# Tuning an antibody against a YkgJ family protein

The target was a YkgJ family cysteine cluster protein from Spirochaetota. Its site comprised a helix rich in arginine and histidine, the loop after it, and a neighboring patch around a glutamate.

Target sequence: MNEQWYAPGVNFSCTRCSRCCRHDSGYVFLSEDDIRTLRHHLSLSRKDFIQQYCTVVDFSVAKRVSLKEQENFDCIFWKDGGCSVYEARPLQCRAYPFWERHMESKKDWDALEHECPGINAGAHHSREEIEDWLRARKNSPLTERG

Starting antibody Fv: VH: QVQLQESGPGLVKPSETLSLTCTVSGFSVTSGAWHWVRQAPGKGLEWLGVILSNGETEYNTPFTSRLTISVDTSKNQFSLKLSSVTAADTAVYYCARADRGPLDHWGQGTLVTVSS VL: EIVLTQSPDFQSVTPKEKVTITCRASQSVLLQLHWYQQKPDQSPKLLIKHASKLESGIPSRFSGSGSGTDFTLTINSLEAEDAATYYCQQTISDNWTFGQGTKLEIK

Computed backbone of the complex, before any changes:
Amino acid sequence: MNEQWYAPGVNFSCTRCSRCCRHDSGYVFLSEDDIRTLRHHLSLSRKDFIQQYCTVVDFSVAKRVSLKEQENFDCIFWKDGGCSVYEARPLQCRAYPFWERHMESKKDWDALEHECPGINAGAHHSREEIEDWLRARKNSPLTERG
Amino acid sequence: QVQLQESGPGLVKPSETLSLTCTVSGFSVTSGAWHWVRQAPGKGLEWLGVILSNGETEYNTPFTSRLTISVDTSKNQFSLKLSSVTAADTAVYYCARADRGPLDHWGQGTLVTVSS
Amino acid sequence: EIVLTQSPDFQSVTPKEKVTITCRASQSVLLQLHWYQQKPDQSPKLLIKHASKLESGIPSRFSGSGSGTDFTLTINSLEAEDAATYYCQQTISDNWTFGQGTKLEIK
Repeated sequence: MNEQWYAPGVNFSCTRCSRCCRHDSGYVFLSEDDIRTLRHHLSLSRKDFIQQYCTVVDFSVAKRVSLKEQENFDCIFWKDGGCSVYEARPLQCRAYPFWERHMESKKDWDALEHECPGINAGAHHSREEIEDWLRARKNSPLTERG
Repeated sequence: QVQLQESGPGLVKPSETLSLTCTVSGFSVTSGAWHWVRQAPGKGLEWLGVILSNGETEYNTPFTSRLTISVDTSKNQFSLKLSSVTAADTAVYYCARADRGPLDHWGQGTLVTVSS
Repeated sequence: EIVLTQSPDFQSVTPKEKVTITCRASQSVLLQLHWYQQKPDQSPKLLIKHASKLESGIPSRFSGSGSGTDFTLTINSLEAEDAATYYCQQTISDNWTFGQGTKLEIK
């Protein structure tokens, strides 16, 4: 498409509802930078961080490192009503909701309202800001080494 | 309460090894991450390195060949050895603890002078 | 190596004034930027963690802001006891670094 549907920008603000961290199984894939930020935040070696908080996911053509989930499918870092490592969140979490698949159409974006009350509310985000997030994710190589 | 206290010789001769011990009280040295930071007189803070709970160490790059950080769990202490010292290593040396990121507990510091 | 550059290096200040100290990182440190206060002949003391989180026991006149590369420490109504040297520090890389320090003195 030559002009994106989000060219005028969109509205979003995080309400801290924690729905993105809870109840439904999903992957939080990590770059080496994400792992470094988290393990320093937790004062752990890379090995101990991977062992305690991550799982290796094998997609046949690629391996990925994801955060673990609790038995109820909450993110392993969801505790006491929030993310226990909020200041050290991986890029995937920091970029939410500005992911490529959410921005493919207005329909995909509006569907996020089922999960996130901040969608179409709160602060304005320009096209440039949105595209900066999309670019950051494209340029962040996900690690394959567990 | 976590409390940290540095101890060791205040004077070290050039080319010798600077050796300091940090005694930890109120918490186990086997839990958390334990750092050394120094400050030359009139200068800023310089991070030296850390020992992690699994015994792994990370050293600031200029010090990798001269610095050893170790732990003695029986005495609840961790230690610094800096070999081949020069006058440039004269500084106040601090031990510190990190929990969830920054250095939230610091020792009182001890001055080590490198002089003939 | 991530270099942290503070500004100013030194400032003479009057009590009750608002004081602003900046820290600029040579590359993004996200929110992993912390502020310490060091009074004369004392150990450093943690003031602000993760750019803006006030450490327990620190007076509310201290605040921090910023993310990425540009950070600010603010003292909204300076008290005489705030005469000290202030350091920013990053913890995002494998080699932790401090800014060069900002010394505040009372006029």

Heavy and light chain residues carry the prefixes H: and L:, target residues have none, and numbering is sequential along each chain. Every structure was predicted, and every effect came from comparing computed interfaces rather than from measurement. Each trial mutated the running best, initially the starting design.

## The light chain and the helix

Trial 1 made L:L30E+L:Q32S in CDR-L1. L:L30 had rested against R94, while L:Q32 touched T37 and hydrogen-bonded to the E87 backbone. Predicted binding was far weaker than in the running best. The variant could not be placed reliably, so neither new contacts nor blame could be assigned.

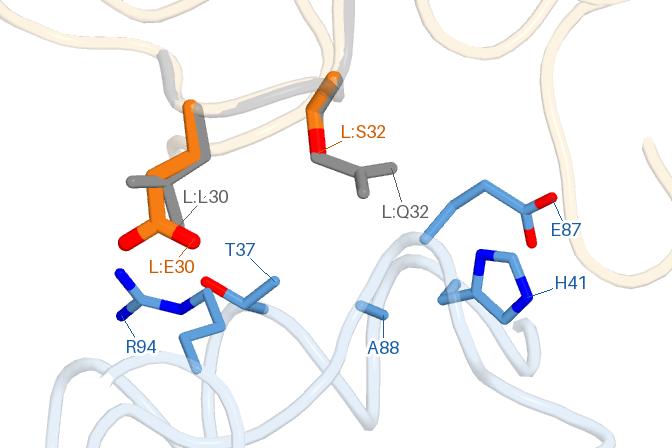
L:L30E+L:Q32S laid onto the earlier pose near T37, E87 and R94, with old side chains gray, new ones orange and target residues blue. The close-ups each come from a single predicted structure, whose polar contacts are dashed; some don't hold up in repeat predictions, and the text doesn't count them.

Trial 2, L:I92H, replaced a CDR-L3 isoleucine that grazed R36, T37 and H40. Predicted binding moved downward. The histidine reached D33, but L:H50 lost H41, whose backbone bond shifted from H:G101 to H:R100. Accommodating the ring may have disturbed the fit around H41.

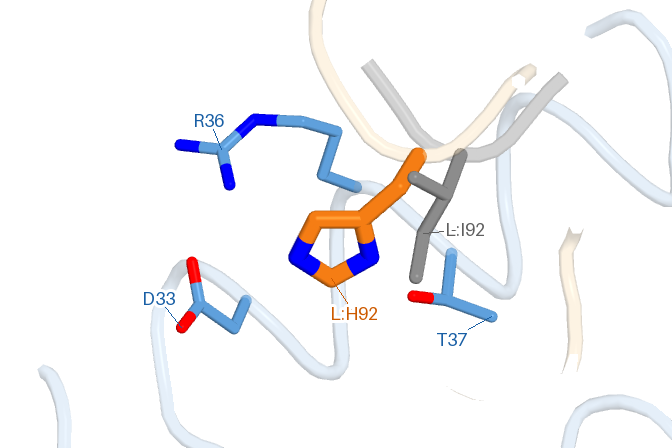
L:I92H beside D33, R36 and T37.

## Glancing contacts from H40 to S45

Trial 3 was H:R100N+L:T91L. The CDR-H3 arginine had brushed H41, L42 and S43, and the threonine had brushed H40. The short version: much worse predicted binding. No dependable pose emerged to explain why.

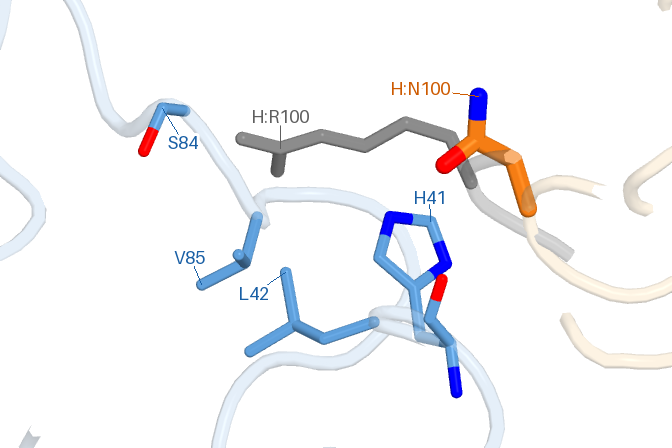
H:R100N with H41, L42, S84 and V85.

Trial 4, H:E56L+H:A98V, changed residues that lightly touched S45 and S43, respectively. Modelled binding dropped sharply. Again the pose was uncertain, and the two effects could not be separated.

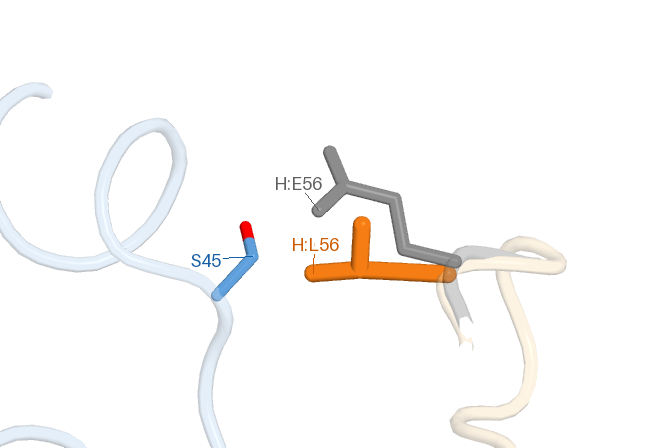
H:E56L laid onto the earlier pose beside S45.

Trial 5, L:W96E, replaced a tryptophan at the edge of H40. In silico, affinity declined relative to the running best. The glutamate found no lasting partner, the H41 backbone bond again moved to H:R100, and L:Q32 lost T37. The large ring probably helped support the surrounding loops.

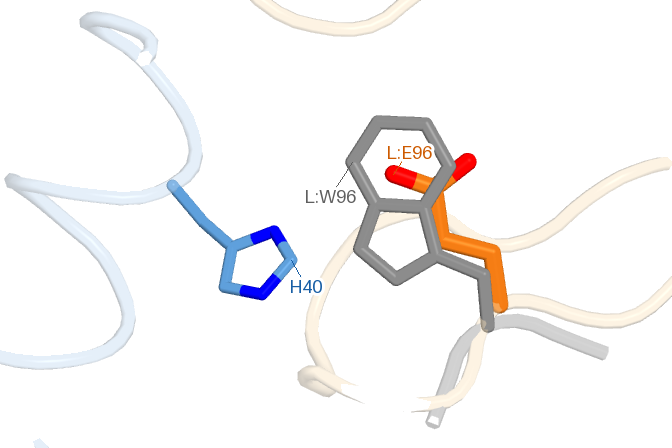
L:W96E beside H40.

## The E87 patch and CDR-L3

Trial 6 combined L:Q32L+L:S93D. The glutamine had contacted T37 and the E87 backbone, and the serine's backbone had bonded to H40. Predicted affinity improved, and both mutations were carried forward. L:L32 lay against E87 and A88, while L:D93 only skimmed R36 and H40. Nearby, L:I92 settled onto T37 and L:D94 added a backbone bond to H40. Leucine may suit the nonpolar parts of the E87 patch, though neither mutation was tested alone.

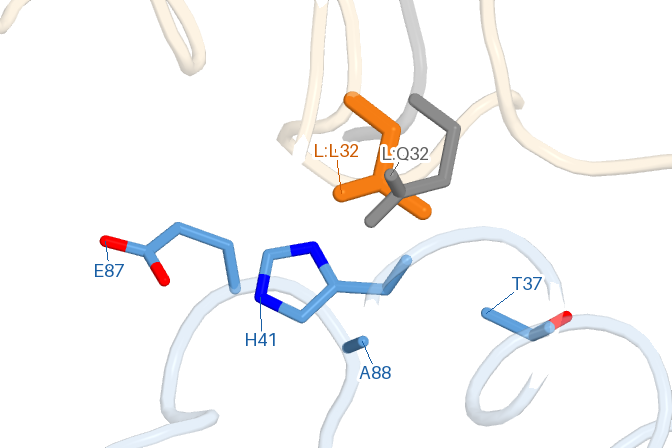
L:Q32L among T37, H41, E87 and A88.

Trial 7 made L:D93L+L:D94G. L:D93 had little contact, but L:D94 lay against R36, formed a salt bridge with R39 and hydrogen-bonded to H40. Predicted binding was about as strong as in the running best, which was retained. Glycine gave up most of those contacts, while L:L93 met D33 and R36, and H:E58 bonded to H40. These gains plausibly offset the loss.

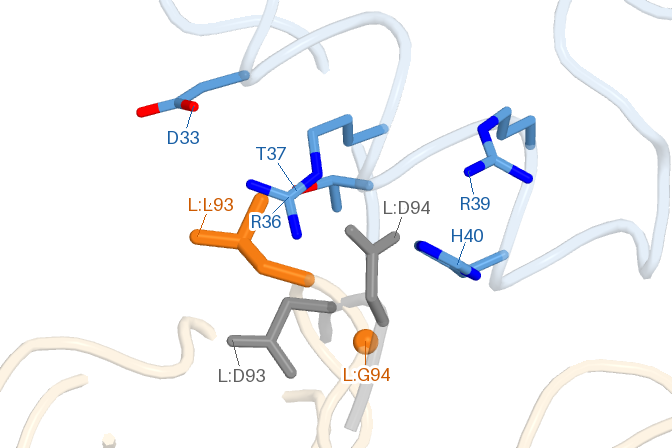
L:D93L+L:D94G along D33, R36, R39 and H40.

## CDR-H2 facing R39

Trial 8, H:E58T, replaced a glutamate that formed a salt bridge with R39. The direction for predicted binding was downward. Threonine made no stable target contact, and L:D94 lost its packing against R36. The likely cost was a charge pair removed with little in return.

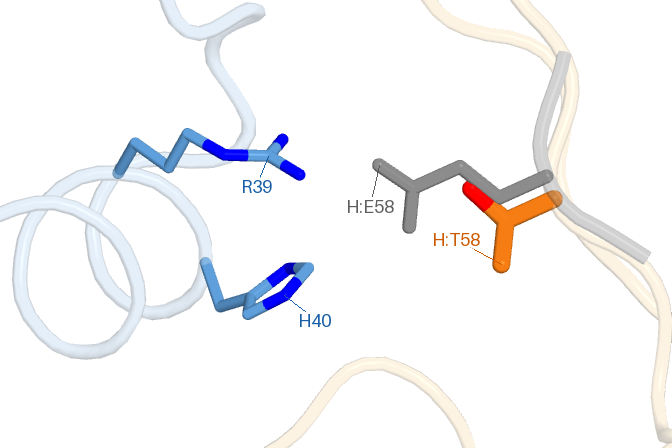
H:E58T near R39 and H40.

Trial 9, H:L52Y, changed a leucine resting on S45. In short, better binding was predicted, and this became the running best. Tyrosine spread across S43, L44 and S45 and hydrogen-bonded to R39, while H:E56 gained a bond to S45. A broad ring with a polar tip seemed suited to covering the loop while reaching the helix.

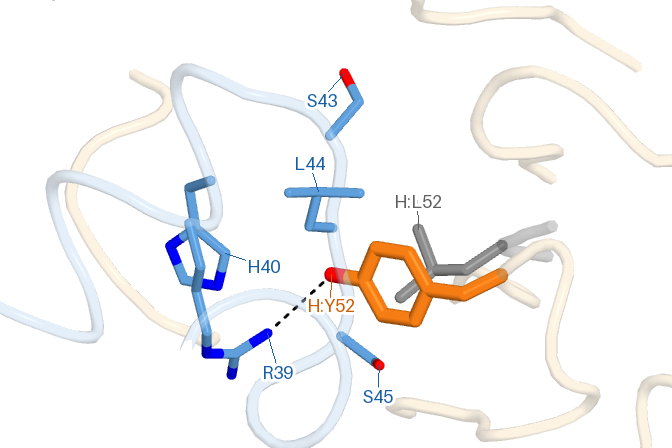
H:L52Y with R39, S43, L44 and S45.

## Backbone bonds at H40 and H41

Trial 10, L:I92V, shortened a residue that now leaned on T37 and bonded to H40 through its backbone. Computed binding stayed roughly level, and isoleucine was kept. Valine preserved the backbone bond but lost T37, and the L:D94 salt bridge disappeared. New contacts between L:W96 and H40 may have compensated.

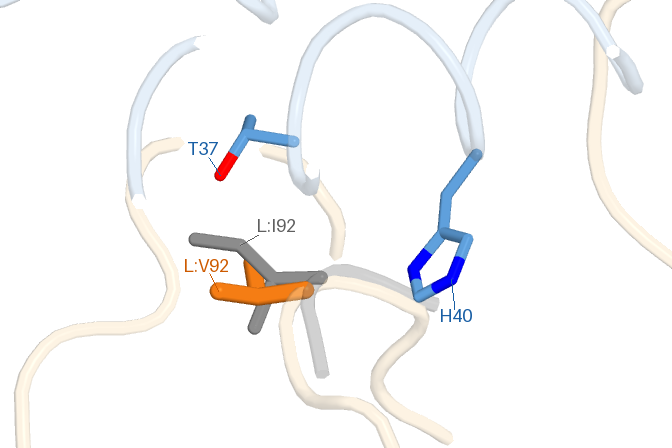
L:I92V beside T37 and H40.

Trial 11, H:G101Y+L:I92S, changed that same isoleucine and the glycine that bonded backbone to backbone with H41. In silico, affinity fell far below the running best. Both backbone bonds vanished, with tyrosine merely grazing S43 and serine grazing the helix. Glycine may allow a close approach that tyrosine blocks, but lost isoleucine packing could also have contributed.

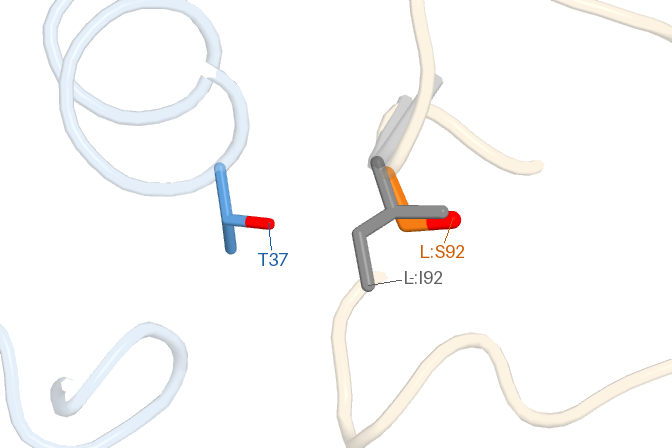
L:I92S next to T37.

## Heavy chain contacts from R39 to D48

Trial 12 made H:N54D+H:E58L. The asparagine had bonded to S45 and touched D48, and the glutamate had paired with R39. Predicted affinity improved, giving a new running best. H:D54 kept the S45 bond despite the like charge of nearby D48, and H:L58 made little contact. Meanwhile H:E56 took over the R39 salt bridge and bonded to the R46 backbone, and H:Y52 packed against R39. That handover, absent with H:E58T, may explain why losing the glutamate was tolerated here.

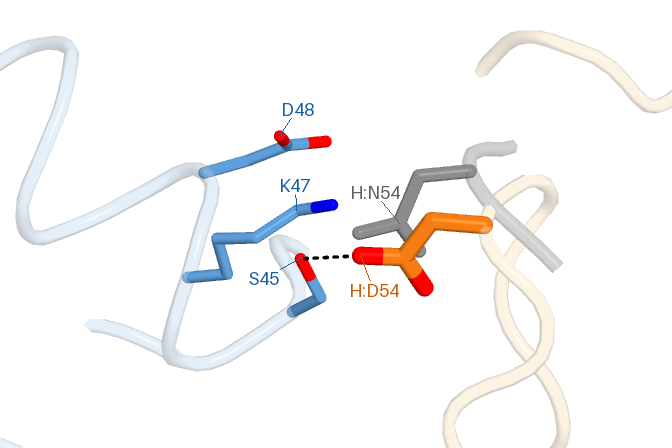
H:N54D near S45, K47 and D48.

Trial 13, H:R100I, replaced an arginine that now lay against L42 and bonded to S43 through its backbone. The modelled interaction was about as strong as before, so the running best stood. Isoleucine covered H41 and L42, and the H:D99 backbone picked up S43. The positive charge appeared dispensable.

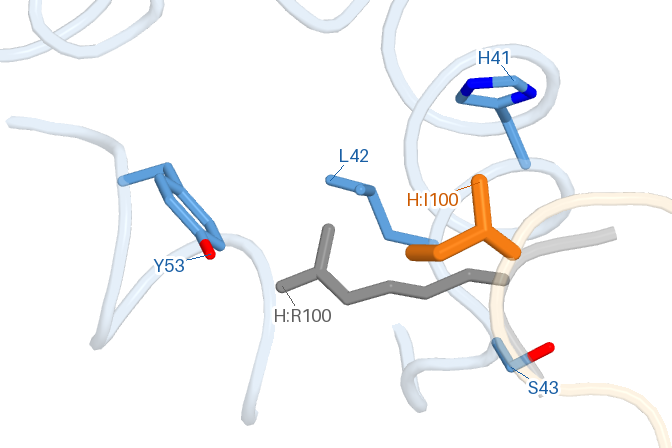
H:R100I among H41, L42, S43 and Y53.

Trial 14, H:D99S+H:R100K, changed the same arginine and an aspartate that skimmed S43. Predicted binding showed no clear movement, and the pair was not adopted. The L42 packing went, but the backbones of H:S99, H:K100 and H:G101 all bonded to S43. Reliance on backbone contacts may explain the tolerance.

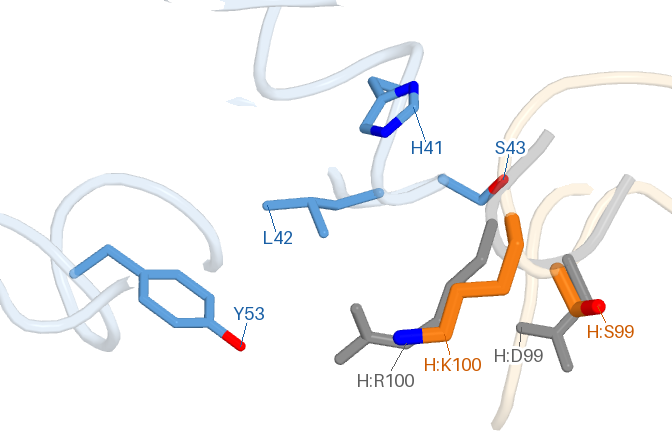
H:D99S+H:R100K beside H41, L42, S43 and Y53.

Trial 15 was H:E56W+L:W96L. The glutamate had engaged R39, S45 and the R46 backbone, while L:W96 rested on H40. The short version: worse binding was expected. H:W56 lay against R39 and S45 without the polar bonds, L:L96 scarcely reached H40, and H:Y52 lost R39. Either the missing charge or the missing light chain ring could have been responsible.

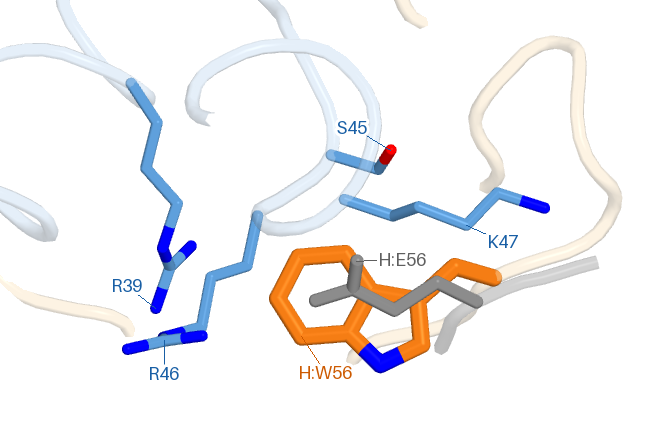
H:E56W with R39, S45, R46 and K47.

Trial 16, H:D54N+H:R100Y, changed the aspartate bonded to S45 and the arginine contacting L42 and S43. Computed binding dropped. Asparagine kept the S45 bond, and tyrosine added contacts with H41 and the S84 backbone, but H:E56 lost R39 and R46. H:D54 may have helped steer H:E56 toward R39, although an effect of the tyrosine could not be excluded.

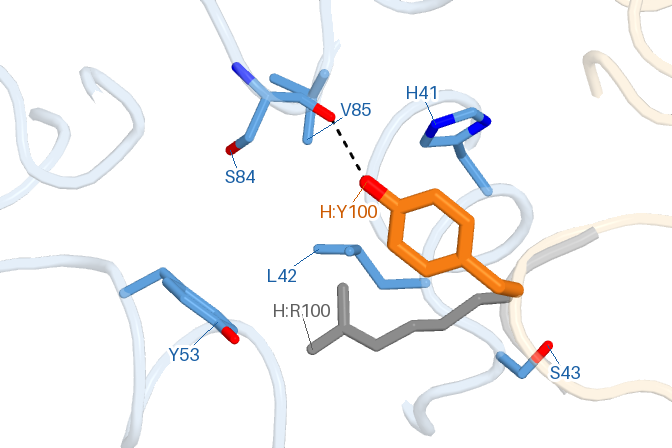
H:R100Y near H41, L42, S43 and S84.

## The whole interface

The overall best came from trial 12 and carried H:L52Y+H:N54D+H:E58L+L:Q32L+L:S93D. Its interface was confidently modelled, and its predicted binding was far better than at the start.

Final sequence: VH: QVQLQESGPGLVKPSETLSLTCTVSGFSVTSGAWHWVRQAPGKGLEWLGVIYSDGETLYNTPFTSRLTISVDTSKNQFSLKLSSVTAADTAVYYCARADRGPLDHWGQGTLVTVSS VL: EIVLTQSPDFQSVTPKEKVTITCRASQSVLLLLHWYQQKPDQSPKLLIKHASKLESGIPSRFSGSGSGTDFTLTINSLEAEDAATYYCQQTIDDNWTFGQGTKLEIK

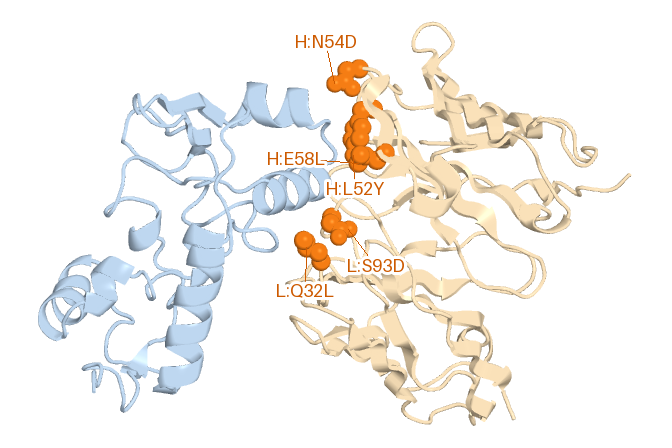
The final complex, with the target pale blue, the binder pale orange and side chains that differ from the start as orange spheres.

In the heavy chain, the predictions favored tyrosine at H:52 across S43 to S45, a small hydrogen-bonding residue at H:54, and an acidic partner for R39, finally H:E56. CDR-H3 held H41 and S43 through its backbone, with glycine at H:101 and arginine, isoleucine or lysine at H:100.

In the light chain, they favored leucines at L:30 to L:32 against R94, E87 and A88, with L:K53 pairing with E87. The helix was best served by isoleucine or valine at L:92, tryptophan at L:96 beside H40, and aspartate at L:94 unless other contacts replaced it.

The predictions argued against histidine at L:92, glutamate at L:96, and removing the heavy chain's salt bridge to R39 without a substitute. On the weaker evidence of paired mutations, they also disfavored bulk at H:101 and the polar replacements tried at L:30 and L:32.